Biochemist: The target is a polyketide cyclase / dehydrase and lipid transport protein from Planctomycetaceae, possibly one domain of it, and the binder is a 65-residue minibinder.
Target sequence: MLVGLPLRLDSLKSLPDSTLMAQFENELWLPCGVDALFEFLLRPANVQRISDPRLGLVFEQAPDVVNPGCIIAFKVQAYGVVQKLEHEITAVERPRLIVEEQIKGPMKAWRHEHHFEEHDQGVKMTDRVIFQPPGGMLGFLVKESTILDGLEDGFIHREQELRRLVSQGEIT
Starting binder sequence: MRGKLTEEEKQEIIDAMAEGMRNLVEAIKKYIENGLDDDDLEDVLSEMALFVLFAIEASRLLAEQ

The predicted pose of the binder on its target:
Amino acid sequence: MLVGLPLRLDSLKSLPDSTLMAQFENELWLPCGVDALFEFLLRPANVQRISDPRLGLVFEQAPDVVNPGCIIAFKVQAYGVVQKLEHEITAVERPRLIVEEQIKGPMKAWRHEHHFEEHDQGVKMTDRVIFQPPGGMLGFLVKESTILDGLEDGFIHREQELRRLVSQGEIT
Amino acid sequence: MRGKLTEEEKQEIIDAMAEGMRNLVEAIKKYIENGLDDDDLEDVLSEMALFVLFAIEASRLLAEQ
């Protein structure tokens, strides 16, 4: 799922040719159990709960709990228009990895990896997004930097919501 | 803002507009073929909005020549 993040990729100074991939990475520490956090994020309804409401995330088709091979259809309000997306969940390796990849949507390519590392006093969650910006008319309006800024903002919101839920005992 | 658009950049604008026109026509065809369904109308409106936003940006860049 699309979620904002504080880390930036500073290595891209100009747009390379269209075959190159851009990257974004976020790290977040949460004082909760790794299994609880992992199972929480496997539910599309929970992902919607922590999403920035300005994104307008709506699931059109999603299971209660995602599994490898499932396809999630959803809409967001981004870049002045409604974007319709389909992502495939390509990996679920409990409790350490969830991977999703765009199969229909605005990007030329999009892969989102959710990594979870158990530590003595909590969980380190790392989100990696690897993408190729859109082409065509949308690509003229939406550049790599636009996408990176949106990711940063979205992950800031997600972090605030996850910390709140942990502090309230919803994720133990 | 930026300097002059290259001939390659101008051609990219033209190609993007042409693709946008094909996408809009396809959305309209689908809307009609599916019996004027509201979800297909949403697709038509999204393609129109995208085209309008693109045309505004392209006009701004060309005016800065």
């Amino acid at each position: 799922m699309l979620v904002g993040l504080p880390l930036r990729l500073d290595s891209l100074k100009s747009l390379p040719d269209s075959t190159l991939m851009a990257q974004f990475e976020n790290e977040l520490w949460l004082p909760c159990g790794v299994d609880a956090l992992f199972e929480f994020l496997l539910r599309p309804a929970n992902v919607q709960r922590i999403s920035d409401p300005r994104l307008g995330l709506v699931f059109e088709q999603a299971p209660d709990v995602v599994n490898p091979g499932c396809i999630i259809a959803f809409k967001v309000q981004a870049y002045g228009v409604v974007q319709k997306l389909e992502h495939e969940i390509t990996a679920v390796e409990r409790p350490r990895l969830i991977v999703e990849e765009q199969i229909k949507g605005p990007m030329k390519a999009w892969r989102h990896e959710h990594h979870f590392e158990e530590h003595d006093q909590g969980v380190k969650m790392t989100d990696r997004v690897i993408f190729q910006p859109p082409g065509g008319m949308l690509g003229f309006l939406v550049k790599e930097s636009t996408i990176l800024d949106g990711l940063e903002d979205g992950f800031i919101h997600r972090e605030q919501e996850l910390r709140r839920l942990v502090s309230q005992g919803e994720i133990t | 803002m930026r300097g002059k658009l290259t001939e390659e950049e101008k051609q990219e604008i033209i190609d993007a507009m042409a693709e946008g026109m094909r996408n809009l026509v396809e959305a309209i065809k689908k809307y009609i073929e599916n019996g004027l369904d509201d979800d297909d109308l949403e697709d038509v409106l999204s393609e129109m909005a995208l085209f309008v936003l693109f045309a505004i940006e392209a006009s701004r860049l060309l005016a800065e020549q």
Every effect on binding discussed here is a structure model's reasonable guess, not a laboratory measurement. The first mutation is p.Met17Ala, on the binder's helix 1, where Met17 only grazes the target's Met137. Following p.Met17Ala, how does the binder compare with the parent in its predicted binding to the target?

Structural biologist: It is predicted to bind better than the parent, so this mutant becomes the new parent. Ala17 still makes only marginal contact with the target's Met137. The contacts therefore don't explain the gain.

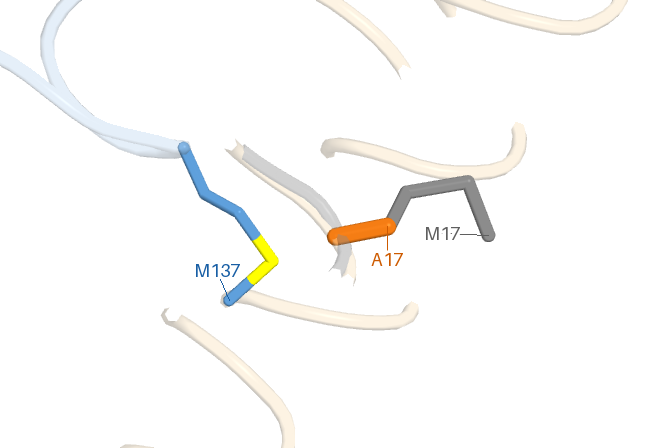
Close-up of p.Met17Ala, with the old side chain in gray, the new one in orange and the target's Met137 in blue. Only one of the repeated predictions is pictured each time, with dashes for its possible hydrogen bonds; some don't hold up in repeat predictions, and the text doesn't count them.

Biochemist: Next is p.Ala16Ile, also on helix 1. Ala16 sits against the target's Gly136 and Met137. Categorise p.Ala16Ile: affinity-enhancing, affinity-reducing or affinity-neutral?

Structural biologist: Affinity-enhancing, by prediction, and it is carried forward. Ile16 keeps the contacts with Gly136 and Met137 and adds the target's Phe140. Elsewhere, the binder's Glu42 gains a salt bridge with the target's Lys84. The likely reason is size: a larger nonpolar side chain covers more of a nonpolar patch.

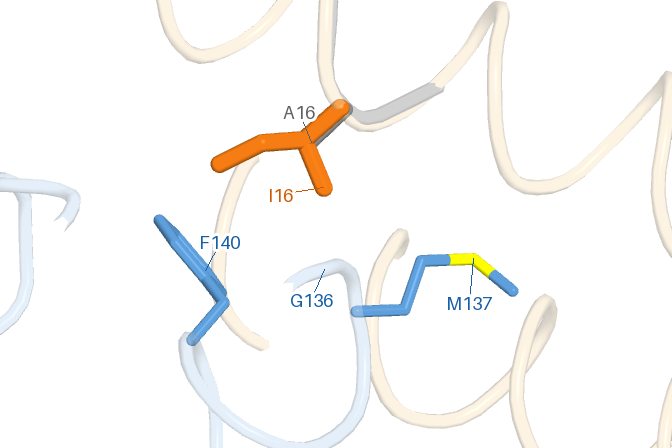
Close-up of p.Ala16Ile, with the old binder laid onto the new pose and the target's Gly136, Met137 and Phe140 drawn.

Biochemist: Now three mutations on helix 2: p.Ala49Val + p.Phe54Val + p.Glu57Trp. In the parent, Ala49 lightly touches the target's Val81, Phe54 packs against Met137 and Phe140, and Glu57 lies against Phe140 and Leu141. Does this combination leave the binder binding better or worse than the parent?

Structural biologist: Far worse, according to the model, so the parent stays. The model can't place any of the three new side chains reliably, so there are no new contacts to interpret. One possible factor is the loss of Phe54's large aromatic ring, but the three mutations came together and none can be singled out.

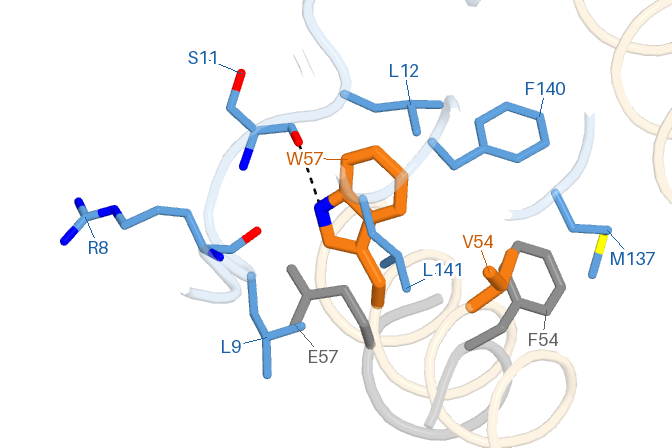
Close-up of p.Phe54Val and p.Glu57Trp, with the target's Arg8, Leu9, Ser11, Leu12, Met137, Phe140 and Leu141 drawn.

Biochemist: Then p.Ile14Ala + p.Asp39Glu + p.Glu57Lys. Ile14, on helix 1, has no steady target contact. Asp39, on helix 2, makes a backbone hydrogen bond to the target's Lys84 but lies near the like-charged Glu60. Glu57 packs against Phe140 and Leu141. Label this mutant as gain, loss or neutral with respect to binding.

Structural biologist: Neutral, as modelled; the parent is kept. Ala14 still touches nothing steadily. Glu39 keeps the backbone hydrogen bond and the awkward proximity to Glu60, and forms salt bridges with the target's Lys75 and Lys84. Lys57 keeps its packing, and its side chain hydrogen-bonds to the backbone of Phe140. Meanwhile, the binder's Ile16 loses Phe140. These gains and losses may offset one another.

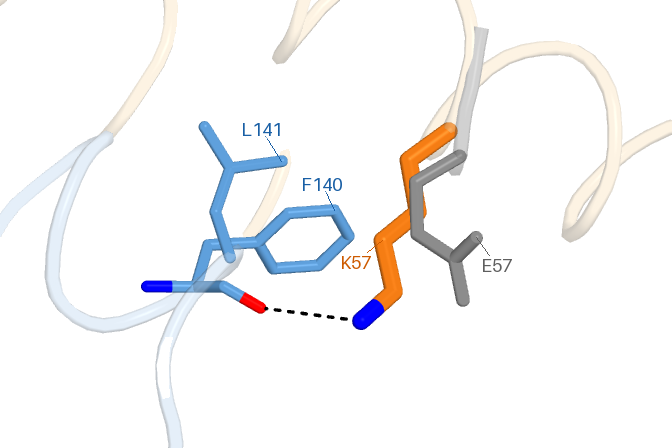
Close-up of p.Glu57Lys, with the target's Phe140 and Leu141 drawn.

Biochemist: The next mutant is p.Leu5Phe + p.Glu9Lys + p.Phe54Trp. Leu5, in a loop, and Glu9, on helix 1, have no steady target contact. Phe54 packs against Met137 and Phe140. Following these mutations, how does the binder compare with the parent?

Structural biologist: It is predicted to bind far worse, and the parent stays. Trp54 still packs against both Met137 and Phe140, while Phe5 and Lys9 remain without steady contact. The listed contacts don't account for so large a drop. Trp's extra bulk could be poorly accommodated, but the combination doesn't isolate it.

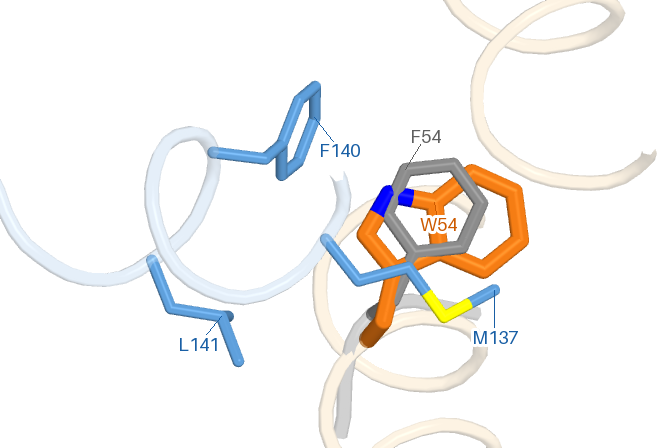
Close-up of p.Phe54Trp, with the target's Met137, Phe140 and Leu141 drawn.

Biochemist: Consider p.Asp39Glu + p.Glu47Asp + p.Glu57Tyr, all on helix 2. Asp39 has its backbone hydrogen bond to Lys84, Glu47 grazes Met137, and Glu57 packs against Phe140 and Leu141. Categorise the set: affinity-enhancing, affinity-reducing or affinity-neutral?

Structural biologist: Affinity-reducing in the model's ranking, so it isn't carried forward. Glu39 lacks the backbone hydrogen bond and still sits near the target's Glu60. Asp47 loses its slight contact, and Tyr57 keeps Leu141 but not Phe140. Ile16 also loses Phe140. Less contact overall fits the weaker prediction, though no single mutation can be blamed.

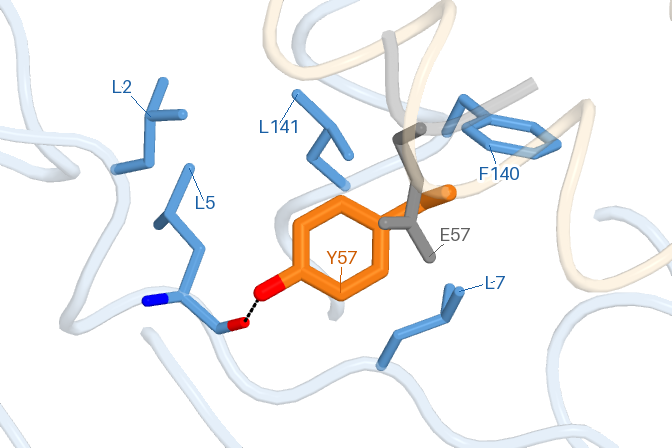
Close-up of p.Glu57Tyr, with the target's Leu2, Leu5, Leu7, Phe140 and Leu141 drawn.

Biochemist: Now p.Ser46Asn + p.Ala49Thr + p.Leu53Met, again on helix 2. Ser46 lightly touches the target's Val81 and Val82, Ala49 grazes Val81, and Leu53 has slight contact with Tyr79, Gly80 and Leu141. Is the mutant better or worse than the parent?

Structural biologist: Better, by prediction, and all three mutations enter the new parent. Asn46 packs against Val81 and Val82, and its side chain hydrogen-bonds to the backbone of Val82. Thr49 packs against Val81, and Met53 against Gly80 and Leu141. Larger side chains plausibly fill this edge more fully, but how the benefit divides among them is unknown.

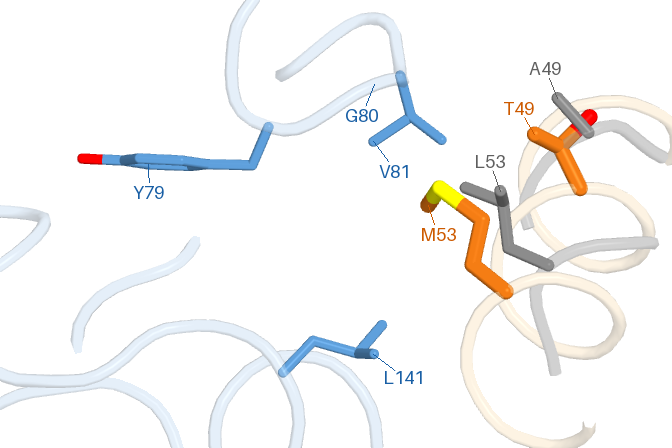
Close-up of p.Ala49Thr and p.Leu53Met, with the target's Tyr79, Gly80, Val81 and Leu141 drawn.

Biochemist: On that parent, p.Gly3Glu changes a loop residue with no steady target contact. Gain, loss or neutral?

Structural biologist: Neutral, as computed, so the parent is unchanged. Glu3 also makes no steady contact. Ile16 loses its packing on Phe140 in this model, yet the ranking hardly moves. A position this far from the target probably has little direct influence.

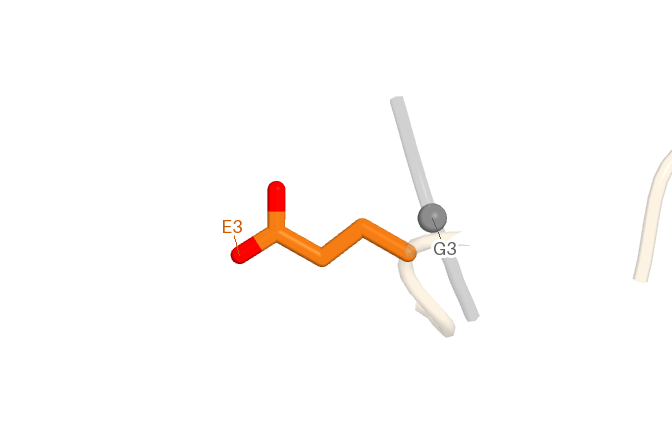
Close-up of p.Gly3Glu, with no target residue close enough to be drawn.

Biochemist: p.Glu57Lys returns, this time alone. Glu57 packs against the target's Phe140 and Leu141. Following the mutation, how does the binder compare with the parent?

Structural biologist: It is predicted to bind comparably, and the parent stays. Lys57 retains both packing contacts, and its side chain hydrogen-bonds to the backbone of Phe140. Nearby, Glu42 packs on Lys84, while Leu50 trades Met137 and Leu138 for Val81. A long, charged side chain of either sign seems acceptable here.

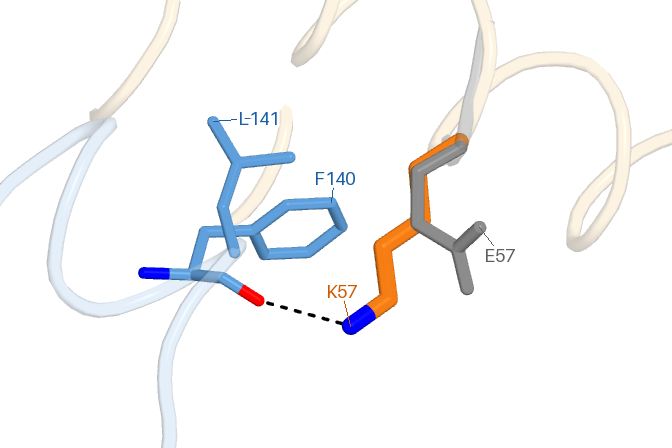
Close-up of p.Glu57Lys in the current parent, with the target's Phe140 and Leu141 drawn.

Biochemist: Next, p.Phe51Tyr on helix 2, where Phe51 packs against the target's Met137. Categorise it: affinity-enhancing, affinity-reducing or affinity-neutral?

Structural biologist: Affinity-neutral, in the model's estimate; the parent is retained. Tyr51 packs against Met137 just as Phe51 does. The aromatic ring is preserved, and the added hydroxyl brings no new target contact, which fits the unchanged prediction.

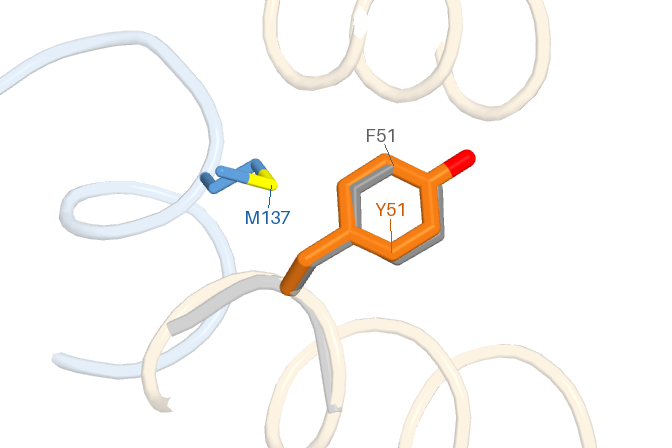
Close-up of p.Phe51Tyr, with the target's Met137 drawn.

Biochemist: One position earlier, p.Leu50Ala alters a residue that packs against the target's Met137 and Leu138. Does it leave the binder better or worse than the parent?

Structural biologist: Far worse, by prediction, so the parent stays. Ala50 has only faint contact with Val81, Met137 and Leu141. The small side chain probably gives up much of the nonpolar packing that Leu50 supplies.

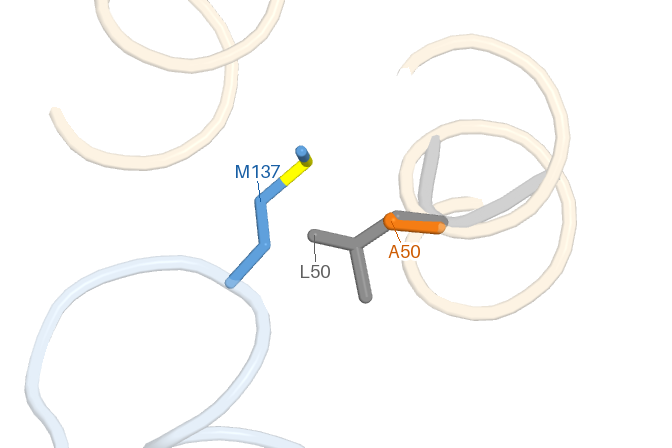
Close-up of p.Leu50Ala, with the old binder laid onto the new pose and the target's Met137 drawn.

Biochemist: Back to position 57 with p.Glu57Ile. The parent's Glu57 packs on Phe140 and Leu141. Gain, loss or neutral?

Structural biologist: Loss, as modelled, and the parent is kept. Ile57 holds Phe140 but not Leu141, and Ile13 loses Phe140. Leu50 again swaps Met137 and Leu138 for Val81. That swap also accompanies p.Glu57Lys, which is neutral, so it can't explain the loss alone. Replacing a charged side chain with a nonpolar one may be the difference.

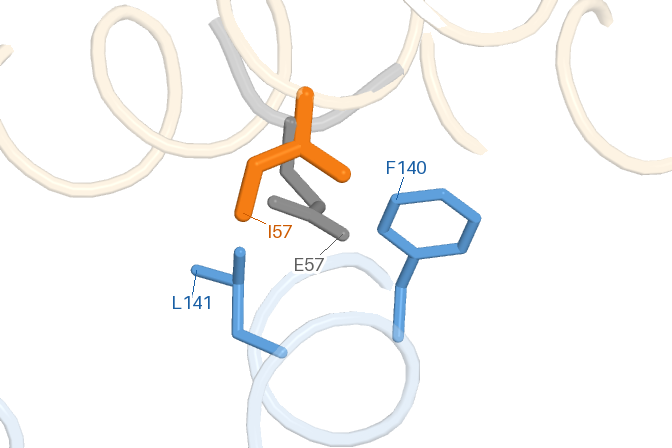
Close-up of p.Glu57Ile, with the target's Phe140 and Leu141 drawn.

Biochemist: On helix 1, p.Glu8Ile replaces a residue with no steady target contact. Following it, how does the binder compare with the parent?

Structural biologist: The model expects it to bind comparably, so nothing is carried forward. Ile8 makes no steady contact either. With no contact lost or gained, a flat prediction is unsurprising.

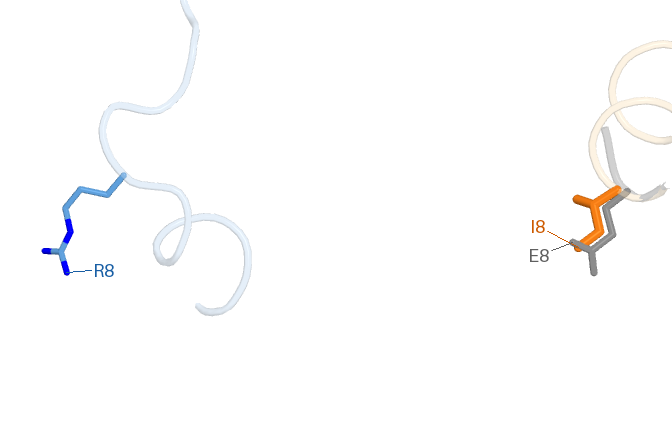
Close-up of p.Glu8Ile, with the target's Arg8 drawn.

Biochemist: p.Ile14Ala now appears by itself. Ile14 has no steady contact with the target. Categorise the mutation.

Structural biologist: Affinity-neutral, by prediction, and the parent remains. Ala14 also lacks steady contact. Trimming this side chain seems to cost the interface nothing.

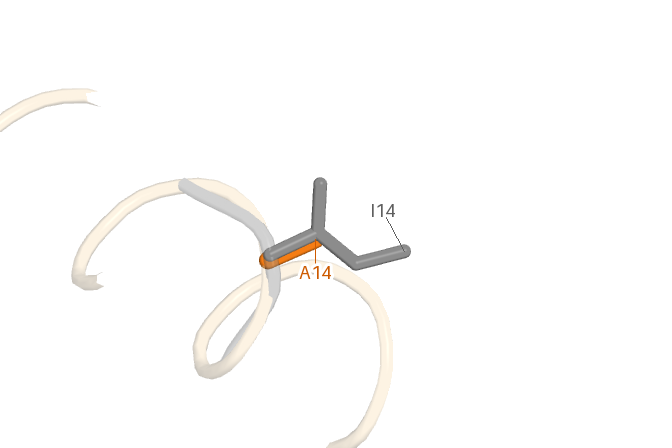
Close-up of p.Ile14Ala, with the old binder laid onto the new pose and no target residue close enough to be drawn.

Biochemist: Next comes p.Val25Ile + p.Ala27Met + p.Glu47Lys. Val25 and Ala27, on helix 1, have no steady target contact; Glu47, on helix 2, grazes Met137. Better or worse than the parent?

Structural biologist: Worse, in the computed ranking, so the parent stays. The three new side chains touch the target no more than the old ones. However, Asp39 loses its salt bridge with Lys75 and its backbone hydrogen bond to Lys84. Those losses may contribute, but which mutation causes them is unresolved.

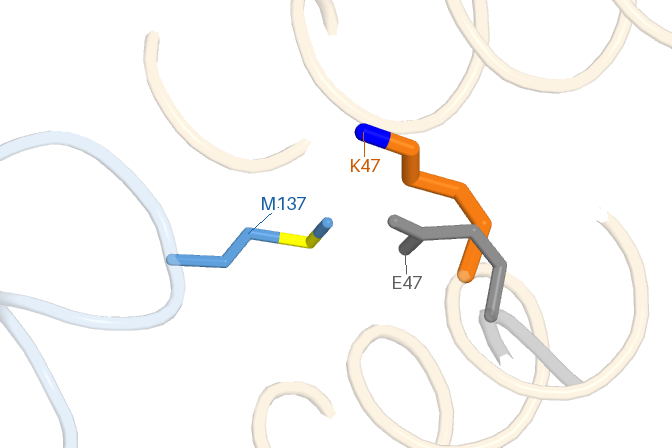
Close-up of p.Glu47Lys, with the target's Met137 drawn.

Biochemist: And p.Glu33Lys, on helix 1, where Glu33 has no steady target contact? Gain, loss or neutral?

Structural biologist: Neutral, by prediction; the parent is not replaced. Lys33 makes no steady contact either, so even a reversal of charge appears to matter little at this distance.

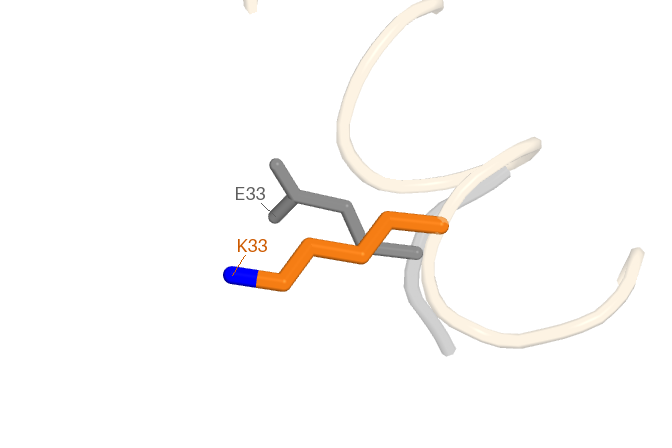
Close-up of p.Glu33Lys, with no target residue close enough to be drawn.

Biochemist: Which design ranks best overall, and how does it compare with the start?

Structural biologist: The best is the parent carrying p.Met17Ala + p.Ala16Ile + p.Ser46Asn + p.Ala49Thr + p.Leu53Met. It is predicted to bind far better than the starting design.
Best binder sequence: MRGKLTEEEKQEIIDIAAEGMRNLVEAIKKYIENGLDDDDLEDVLNEMTLFVMFAIEASRLLAEQ

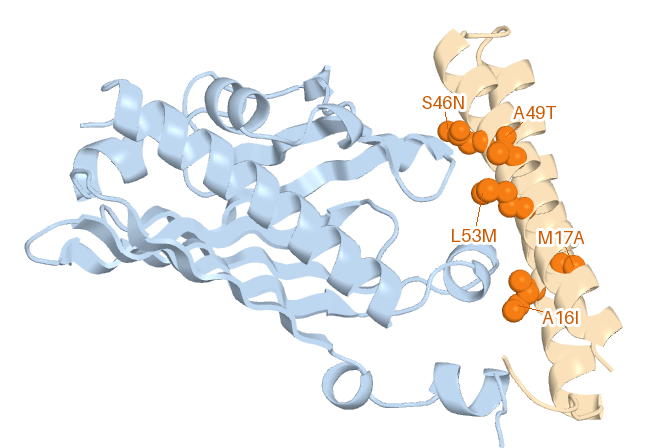
The whole final complex, with the target in pale blue, the binder in pale orange and the side chains that differ from the start as orange spheres.

Biochemist: So what does this target want from a binder?

Structural biologist: The predictions favor a nonpolar core facing the target's Met137, Leu138, Phe140 and Leu141. Binder positions 13, 16, 50, 51, 54 and 61 supply most of it. Position 16 favors Ile over Ala, position 50 needs more bulk than Ala, and position 51 accepts Phe or Tyr. Phe54 is best left alone, although Val and Trp were tried there only within combinations.

Biochemist: And around that core?

Structural biologist: Acidic residues at 39, 42 and 43 suit the target's Lys75 and Lys84, and disturbing Asp39's contacts is a risk. Near Val81 and Val82, Asn46, Thr49 and Met53 are favored as a set. At position 57, Glu or Lys is favored over Ile; Tyr and Trp also appear in weaker mutants, but only in combinations. Single changes at 3, 8, 14 and 33, away from the target, are predicted to matter little. Position 17 is a caution: Ala is favored there, and the contacts don't say why.